User: A tryptophan sits in a loop at the binding site of this target, a Nudix hydrolase domain-containing protein from Corynebacterium. How do edits to a minibinder against it fare?

Target sequence: MPIPDFILKLRSKIGHDPLWLPAVTAVVIRDVPADAPLWAVPEVLMVRRVDNGEWTPVCGITEPGEEPHVTAVREVKEETGLDAKVEALLGVGAVGPVTYGNGDVSSYMDTAMRLSVVGDDVPVVGDDENSDVGWFSVARLPATNPRFRMVIADAVAQMKHPGGFRPRMGYTKRSR

Starting binder: DDDEELKRLFRRNPEAFDDFLRYFILDGGFPEDPDPDDDDLDYLFEDDDERSRRFRRYYRRYRRQIRRFFRRQ

Predicted complex (target, then binder):
């Protein structure tokens, strides 16, 4: 994951101590063609991280003063070369703490959104943070974190039934 | 076979296809025979009304057939 300049400045002062940062998860969905069979399923854009080999949706840190929907579009463009637009809010939730290979510790408030591609839908690996990119059937996802399965399922549900979808509030069990 | 039963269900009730797909995506990271404490899975499903609880019981009963169906498509 590229380290934004504002984080580098903070790290120069606090070292590896925990940070609490805003982030987005951009779930880019490609629906089935109009003439597809009844049981055809949509596809989701995923990238493969260099640091751990994990497949994920596009994720990124929101810069100071940046709105989360702007972050989502920017990160999709940077990581995959695709132009995309935000279609819906999927939810918000806490992520982490994550300990990185260099010892840095960060936690996130994540905003998950569904996006669609504008124009050409052939992705490329757009930065050094990822080793691969591709479209995956939502029925044949590569191994990925359960949180990512949650936001992908939410994206498909929202797309199929937009009037009946309620955005998710949190990724962890609610206290009772 | 079990696939033909599910195809018949989906032809008769296309909205069930969408519901099963949502649950299949959520369920895909869990073991074939999940922990008997069903409460651990409930946090993945936001709806908690009587209709949703009944659908989740139905999904769990046919879980193996549904998982096989979607993985083959």
């Amino acid at each position: 994951m590229p380290i934004p300049d504002f984080i580098l400045k903070l790290r120069s002062k606090i070292g590896h101590d925990p940070l609490w940062l805003p982030a987005v998860t951009a779930v880019v969905i490609r629906d089935v063609p109009a003439d597809a069979p009844l049981w055809a399923v949509p596809e989701v854009l995923m990238v493969r991280r260099v640091d751990n080999g994990e497949w994920t949706p596009v994720c990124g840190i929101t810069e100071p003063g940046e709105e989360p929907h702007v972050t989502a579009v920017r990160e999709v463009k940077e990581e995959t070369g695709l132009d995309a637009k935000v279609e819906a809010l999927l939810g918000v939730g806490a992520v982490g703490p994550v300990t990185y290979g260099n010892g840095d510790v960060s936690s996130y408030m994540d905003t998950a959104m569904r996006l669609s591609v504008v124009g050409d839908d052939v992705p490329v690996v757009g930065d050094d943070e990822n080793s691969d990119v591709g479209w995956f059937s939502v029925a044949r996802l590569p191994a990925t974190n359960p949180r990512f399965r949650m936001v992908i399922a939410d994206a498909v549900a929202q797309m199929k039934h937009p009037g009946g979808f309620r955005p998710r509030m949190g990724y962890t069990k609610r206290s009772r | 076979d079990d696939d033909e039963e599910l195809k018949r269900l989906f032809r008769r009730n296309p909205e069930a296809f969408d519901d099963f797909l949502r649950y299949f995506i959520l369920d895909g990271g869990f073991p074939e025979d999940p922990d008997p404490d069903d409460d651990d899975l409930d946090y993945l499903f936001e709806d908690d009304d009587e209709r949703s609880r009944r659908f989740r019981r139905y999904y769990r009963r046919y879980r193996r057939q549904i998982r096989r169906f979607f993985r083959r498509q």

Reply: The structures are computed, as is whether each edit helps or hurts binding; no measurement confirms either. That tryptophan is the target's Trp39. Each variant is built on the working design, the best so far, and compared with it.

User: What does p.Lys7Arg + p.Glu15Asp do?

Reply: The modelled interaction stays about the same. Position 7, in the binder's first helix, rests against target Trp39 as either lysine or arginine. Position 15, in the second helix, only grazes target His161 with either acid. Both edits preserve charge, and neither is kept.

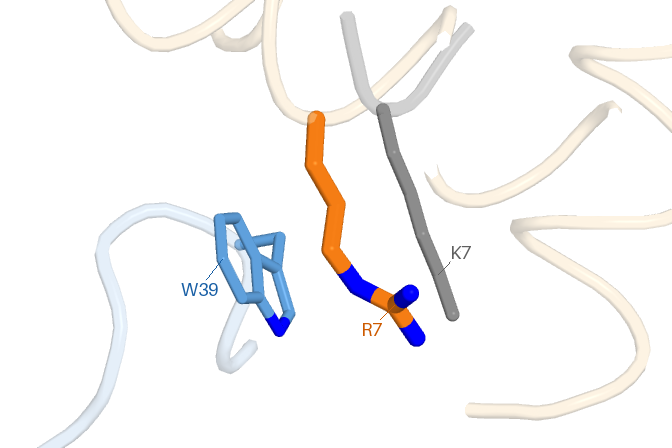
Binder edit p.Lys7Arg beside Trp39, with the old side chain gray, the new one orange and target residues blue. The close-ups each come from a single predicted structure, whose polar contacts are dashed; a bond that most other predictions lack is treated as absent in the text.

User: And p.Tyr43Trp + p.Arg72Met?

Reply: The modelled interaction hardly moves. In the binder's third helix, Tyr43 lies against target Met150 and Lys173, whereas tryptophan only brushes Lys173. In the fourth helix, Met72 loses the arginine's faint touch on target Arg140. These contacts seem dispensable here.

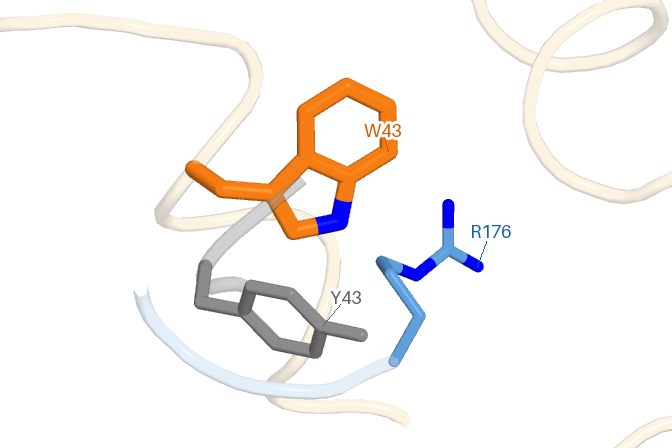
Edit p.Tyr43Trp with target Arg176, the old binder overlaid on the new pose.

User: What about p.Phe10His + p.Arg71Ala?

Reply: There is no real change in the modelled interaction. Binder His10 settles against target Leu38 and Trp39, where phenylalanine only skimmed Leu38, but Ala71 loses a backbone hydrogen bond to target Arg140. Binder Tyr43 also gains hydrogen bonds to target Asp154 and Arg168. Gains and losses may cancel.

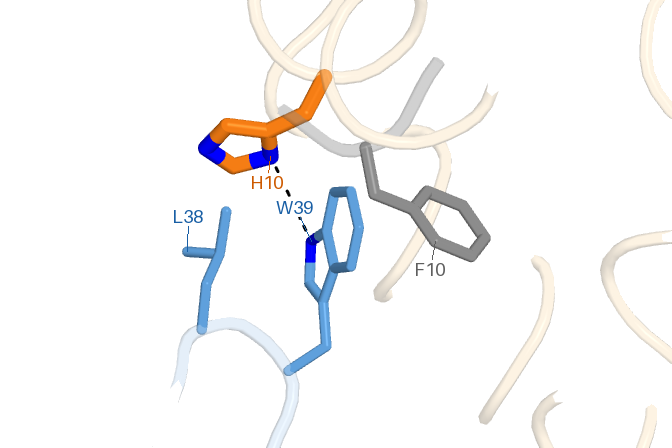
Edit p.Phe10His beside target Leu38 and Trp39.

User: How does p.Lys7Arg + p.Leu26Met fare?

Reply: It leaves the modelled interaction about level. Binder Arg7 stays on target Trp39. In the second helix, Leu26 touches target Met150 and Ala153; methionine keeps Ala153, gives up Met150 and adds a backbone hydrogen bond with Arg149. Either hydrophobic side chain seems acceptable.

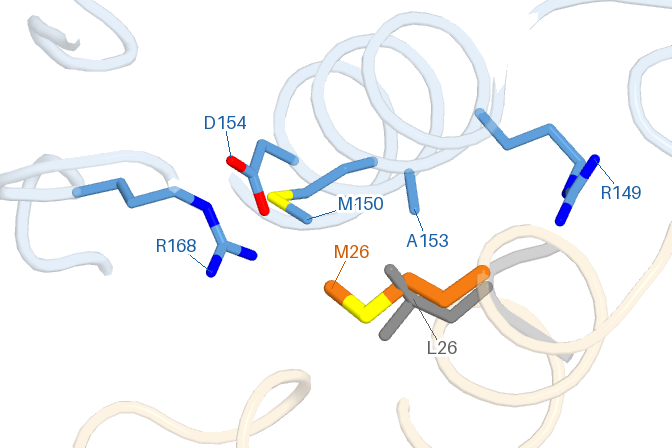
Edit p.Leu26Met among target Arg149, Met150, Ala153, Asp154 and Arg168.

User: And p.Asp3Glu + p.Arg72Glu?

Reply: The modelled interaction is essentially unchanged. Binder position 3 has no lasting target contact either way. An acid at 72 might be expected to attract target Arg140, but it forms no stable pair and loses the arginine's light touch.

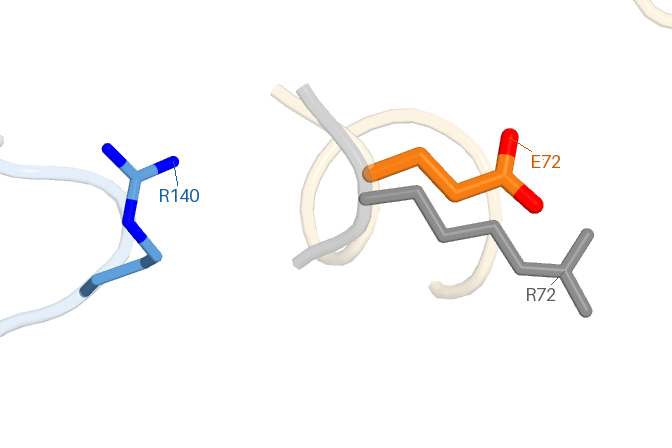
Edit p.Arg72Glu with target Arg140.

User: What happens with p.Phe17Lys + p.Arg22Pro?

Reply: The modelled interaction gets weaker. Both positions lie in the binder's second helix. Lys17 retains phenylalanine's contact with target Trp39 and adds hydrogen bonds to the backbone of target Leu38 and Ala40. Pro22 touches target Ala153, Val156 and Ala157 but loses arginine's salt bridge to Asp154, while binder Asp18 loses its hydrogen bond to target His161. Proline may strain the helix, or the lost aromatic ring may matter; the pair cannot be separated.

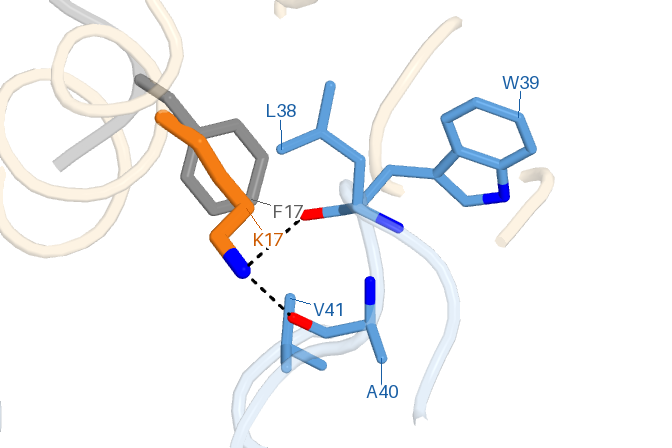
Edit p.Phe17Lys beside target Leu38, Trp39, Ala40 and Val41.

User: And p.Ile25Val + p.Gln73Tyr?

Reply: This gives a weaker modelled interaction. Binder Ile25 nestles among target Val138, Arg149, Ile152, Ala153 and Val156. The shorter valine no longer reaches Val156 and holds Arg149 through a backbone hydrogen bond instead. At the binder's end, Tyr73 lies against target Trp39, which glutamine only brushed. An underfilled hydrophobic pocket is plausible, though the tyrosine could contribute.

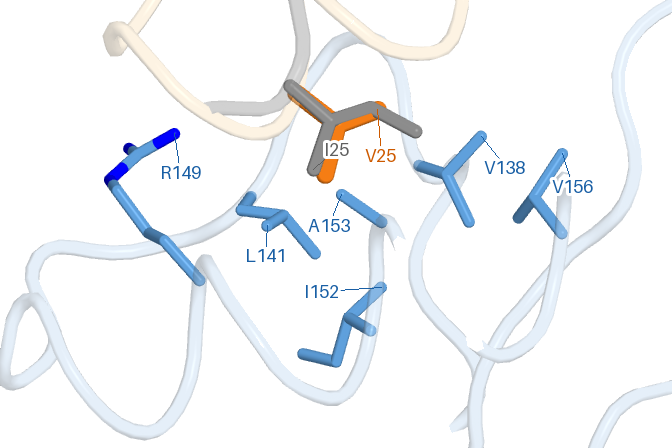
Edit p.Ile25Val among target Val138, Leu141, Arg149, Ile152, Ala153 and Val156.

User: What does p.Lys7Arg do alone?

Reply: The modelled interaction holds steady. Both long, positive side chains can lie along the ring of target Trp39. Binder Leu21 and Arg22 pick up target Val156 and Ala153, respectively, without evident benefit.

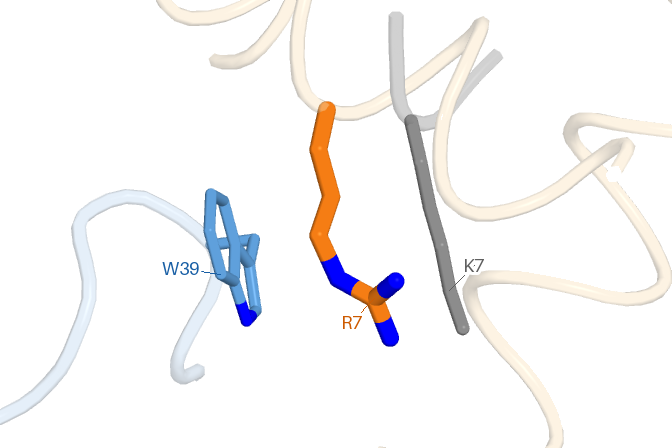
Edit p.Lys7Arg against target Trp39.

User: And p.Leu44Arg?

Reply: Little changes in the modelled interaction. Like leucine, arginine at this third-helix position contacts target Met150 and makes a backbone hydrogen bond with Arg168. Its hydrocarbon stem probably substitutes for leucine, and its charge is tolerated near target Arg149. The starting binder remains the working design.

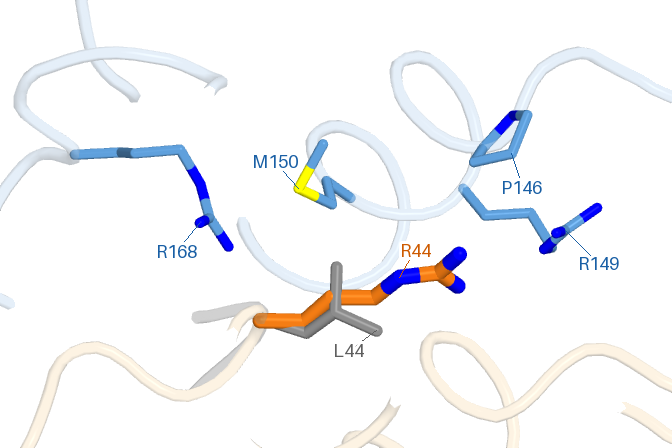
Edit p.Leu44Arg among target Pro146, Arg149, Met150 and Arg168.

User: What about p.Asp18Tyr + p.Gly28His?

Reply: The modelled interaction gets much weaker. Binder Asp18 sits against target Lys160 and hydrogen-bonds to His161, while Gly28, in the loop after the second helix, skims target Arg149. The variant cannot be placed reliably, so its contacts are unknown. Losing a well-placed acid or restricting a flexible glycine turn could each be responsible.

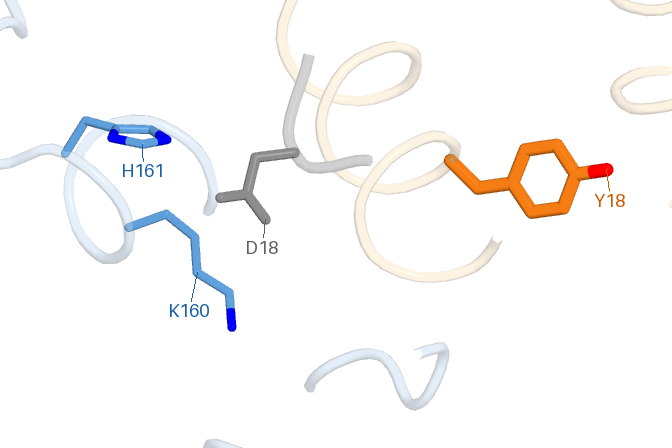
Edit p.Asp18Tyr with target Lys160 and His161, the variant overlaid on the earlier design's pose.

User: How does p.Ser52Lys fare?

Reply: The modelled interaction gets stronger, and this becomes the working design. Neither side chain at this fourth-helix position holds a steady target contact, so the effect is presumably indirect. Binder Tyr43 gains hydrogen bonds to target Asp154 and Arg168, but these also appear with p.Phe10His + p.Arg71Ala without benefit, so they do not fully explain it.

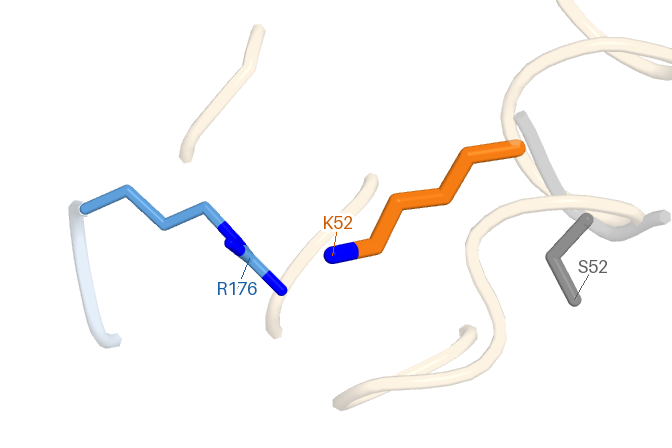
Edit p.Ser52Lys with target Arg176, the old binder overlaid on the new pose.

User: And p.Asp39Ile + p.Tyr43Lys?

Reply: The modelled interaction comes out about the same. In the binder's third helix, Asp39 touches target Lys173, and Tyr43 engages Met150, Asp154, Arg168 and Lys173. Neither replacement holds any steady contact. Binder Arg22 regains a salt bridge with target Asp154, which may compensate. The edits are not kept.

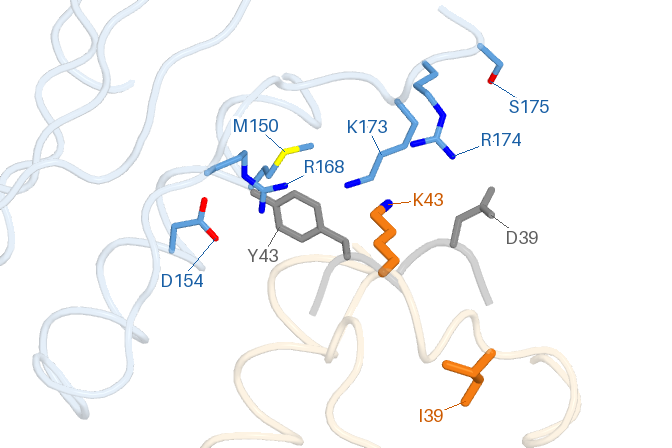
Edits p.Asp39Ile + p.Tyr43Lys with target Met150, Asp154, Arg168, Lys173, Arg174 and Ser175.

User: What does p.Lys7Arg + p.Tyr43His do?

Reply: Here the modelled interaction weakens. Binder Arg7 stays on target Trp39, while His43 keeps only a glancing contact with target Arg168, and binder Glu46 loses its salt bridge to that residue. Since p.Lys7Arg alone is neutral in the starting binder, histidine is the likelier cause. Yet the Lys43 variant sheds the same contacts without penalty, so their loss is not a sufficient explanation.

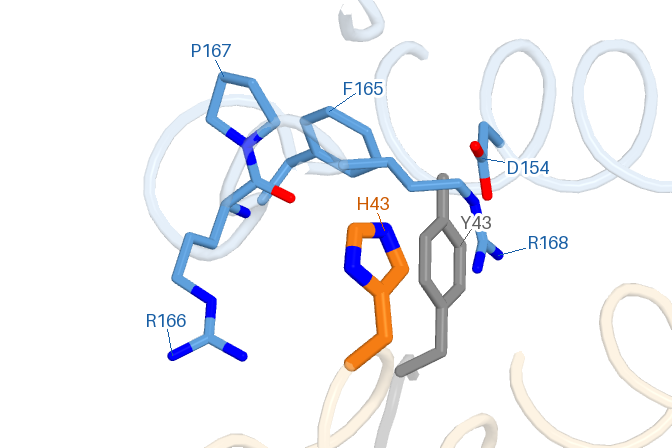
Edit p.Tyr43His with target Asp154, Phe165, Arg166, Pro167 and Arg168, the old binder overlaid on the new pose.

User: And p.Asp27Thr + p.Phe70Met?

Reply: A stronger modelled interaction results, and both edits join the working design. At the end of the binder's second helix, Thr27 grazes target Arg149, where aspartate had no lasting contact. In the fourth, Met70 touches target Ala139 more lightly than phenylalanine. Binder Phe17 now reaches target Val41, Gln73 gains a backbone hydrogen bond with target Ser137, and Leu26 takes over from Ile25 the backbone bond with target Arg149. The binder may seat better, but neither edit can be credited alone.

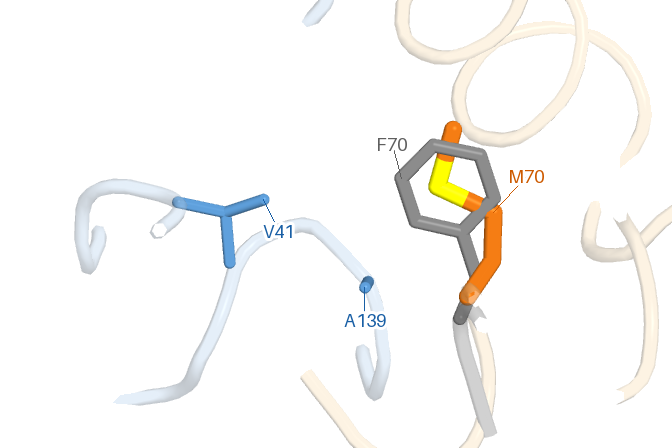
Edit p.Phe70Met beside target Val41 and Ala139.

User: What does p.Lys7Arg do in this background?

Reply: The modelled interaction is practically unaltered. Arginine leans on target Trp39 just as lysine does, so the working design keeps Lys7.

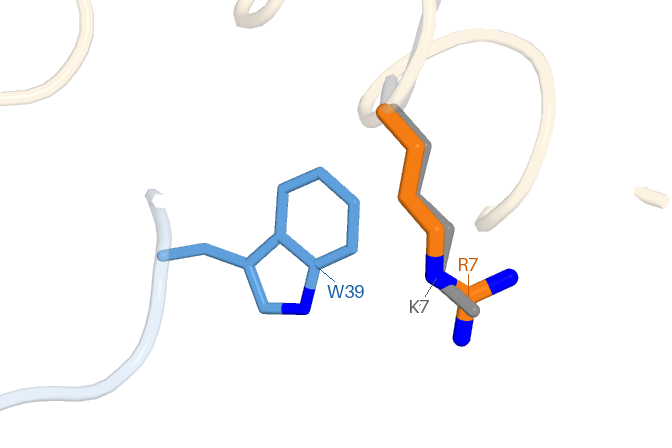
Edit p.Lys7Arg next to target Trp39.

User: And p.Ile25Phe?

Reply: The modelled interaction becomes far weaker. Phenylalanine keeps target Val138 and Ala153 but loses isoleucine's contacts with Arg149, Ile152 and Val156. Binder Leu21 also comes away from target Val138, and Tyr43 from target Asp154. The rigid ring probably fits the pocket poorly and displaces its neighbors. With the valine variant, this suggests that size and shape matter here beyond hydrophobicity.

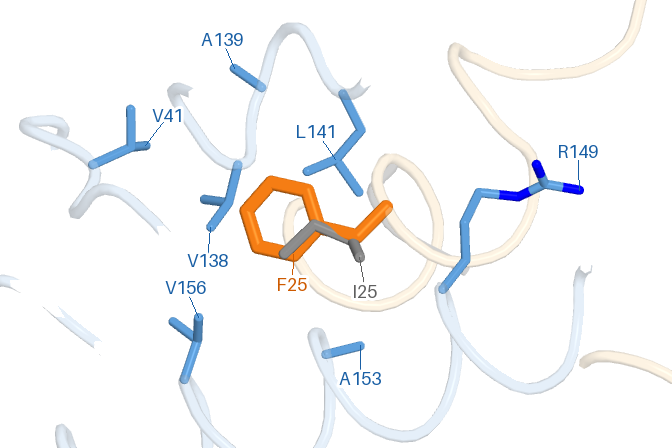
Edit p.Ile25Phe among target Val41, Val138, Ala139, Leu141, Arg149, Ala153 and Val156.

User: Which design is best overall?

Reply: The one carrying p.Asp27Thr + p.Ser52Lys + p.Phe70Met. Its modelled interaction is far stronger than the starting binder's, and its interface is confidently predicted.

Final binder: DDDEELKRLFRRNPEAFDDFLRYFILTGGFPEDPDPDDDDLDYLFEDDDERKRRFRRYYRRYRRQIRRFMRRQ

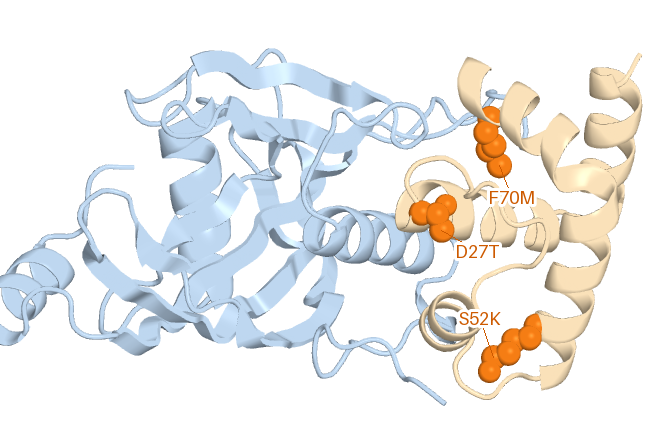
The whole final complex, with the target pale blue, the binder pale orange and side chains that differ from the start as orange spheres.

User: What does this target want from a binder?

Reply: The predictions favor an interface centered on the binder's second helix. Ile25 fills the pocket around target Val138, Ile152, Ala153 and Val156, flanked by hydrophobic Leu21, Phe24 and Leu26. Binder Phe17, Phe69, Lys7 and Arg11 surround target Trp39 with rings and long side chains, and arginine serves equally at 7. At the polar edge, binder Asp18 bonds to target His161, Asp40 and Glu46 pair with target Lys173 and Arg166, and Tyr43 reaches target Asp154 and Arg168, though it is sometimes replaceable. Lys52 is favored, as are Thr27 and Met70 together, apparently through indirect effects.

Above all, the predictions argue against phenylalanine at 25 and against Tyr18 with His28. They also disfavor Val25 with Tyr73, Lys17 with Pro22, and probably histidine at 43.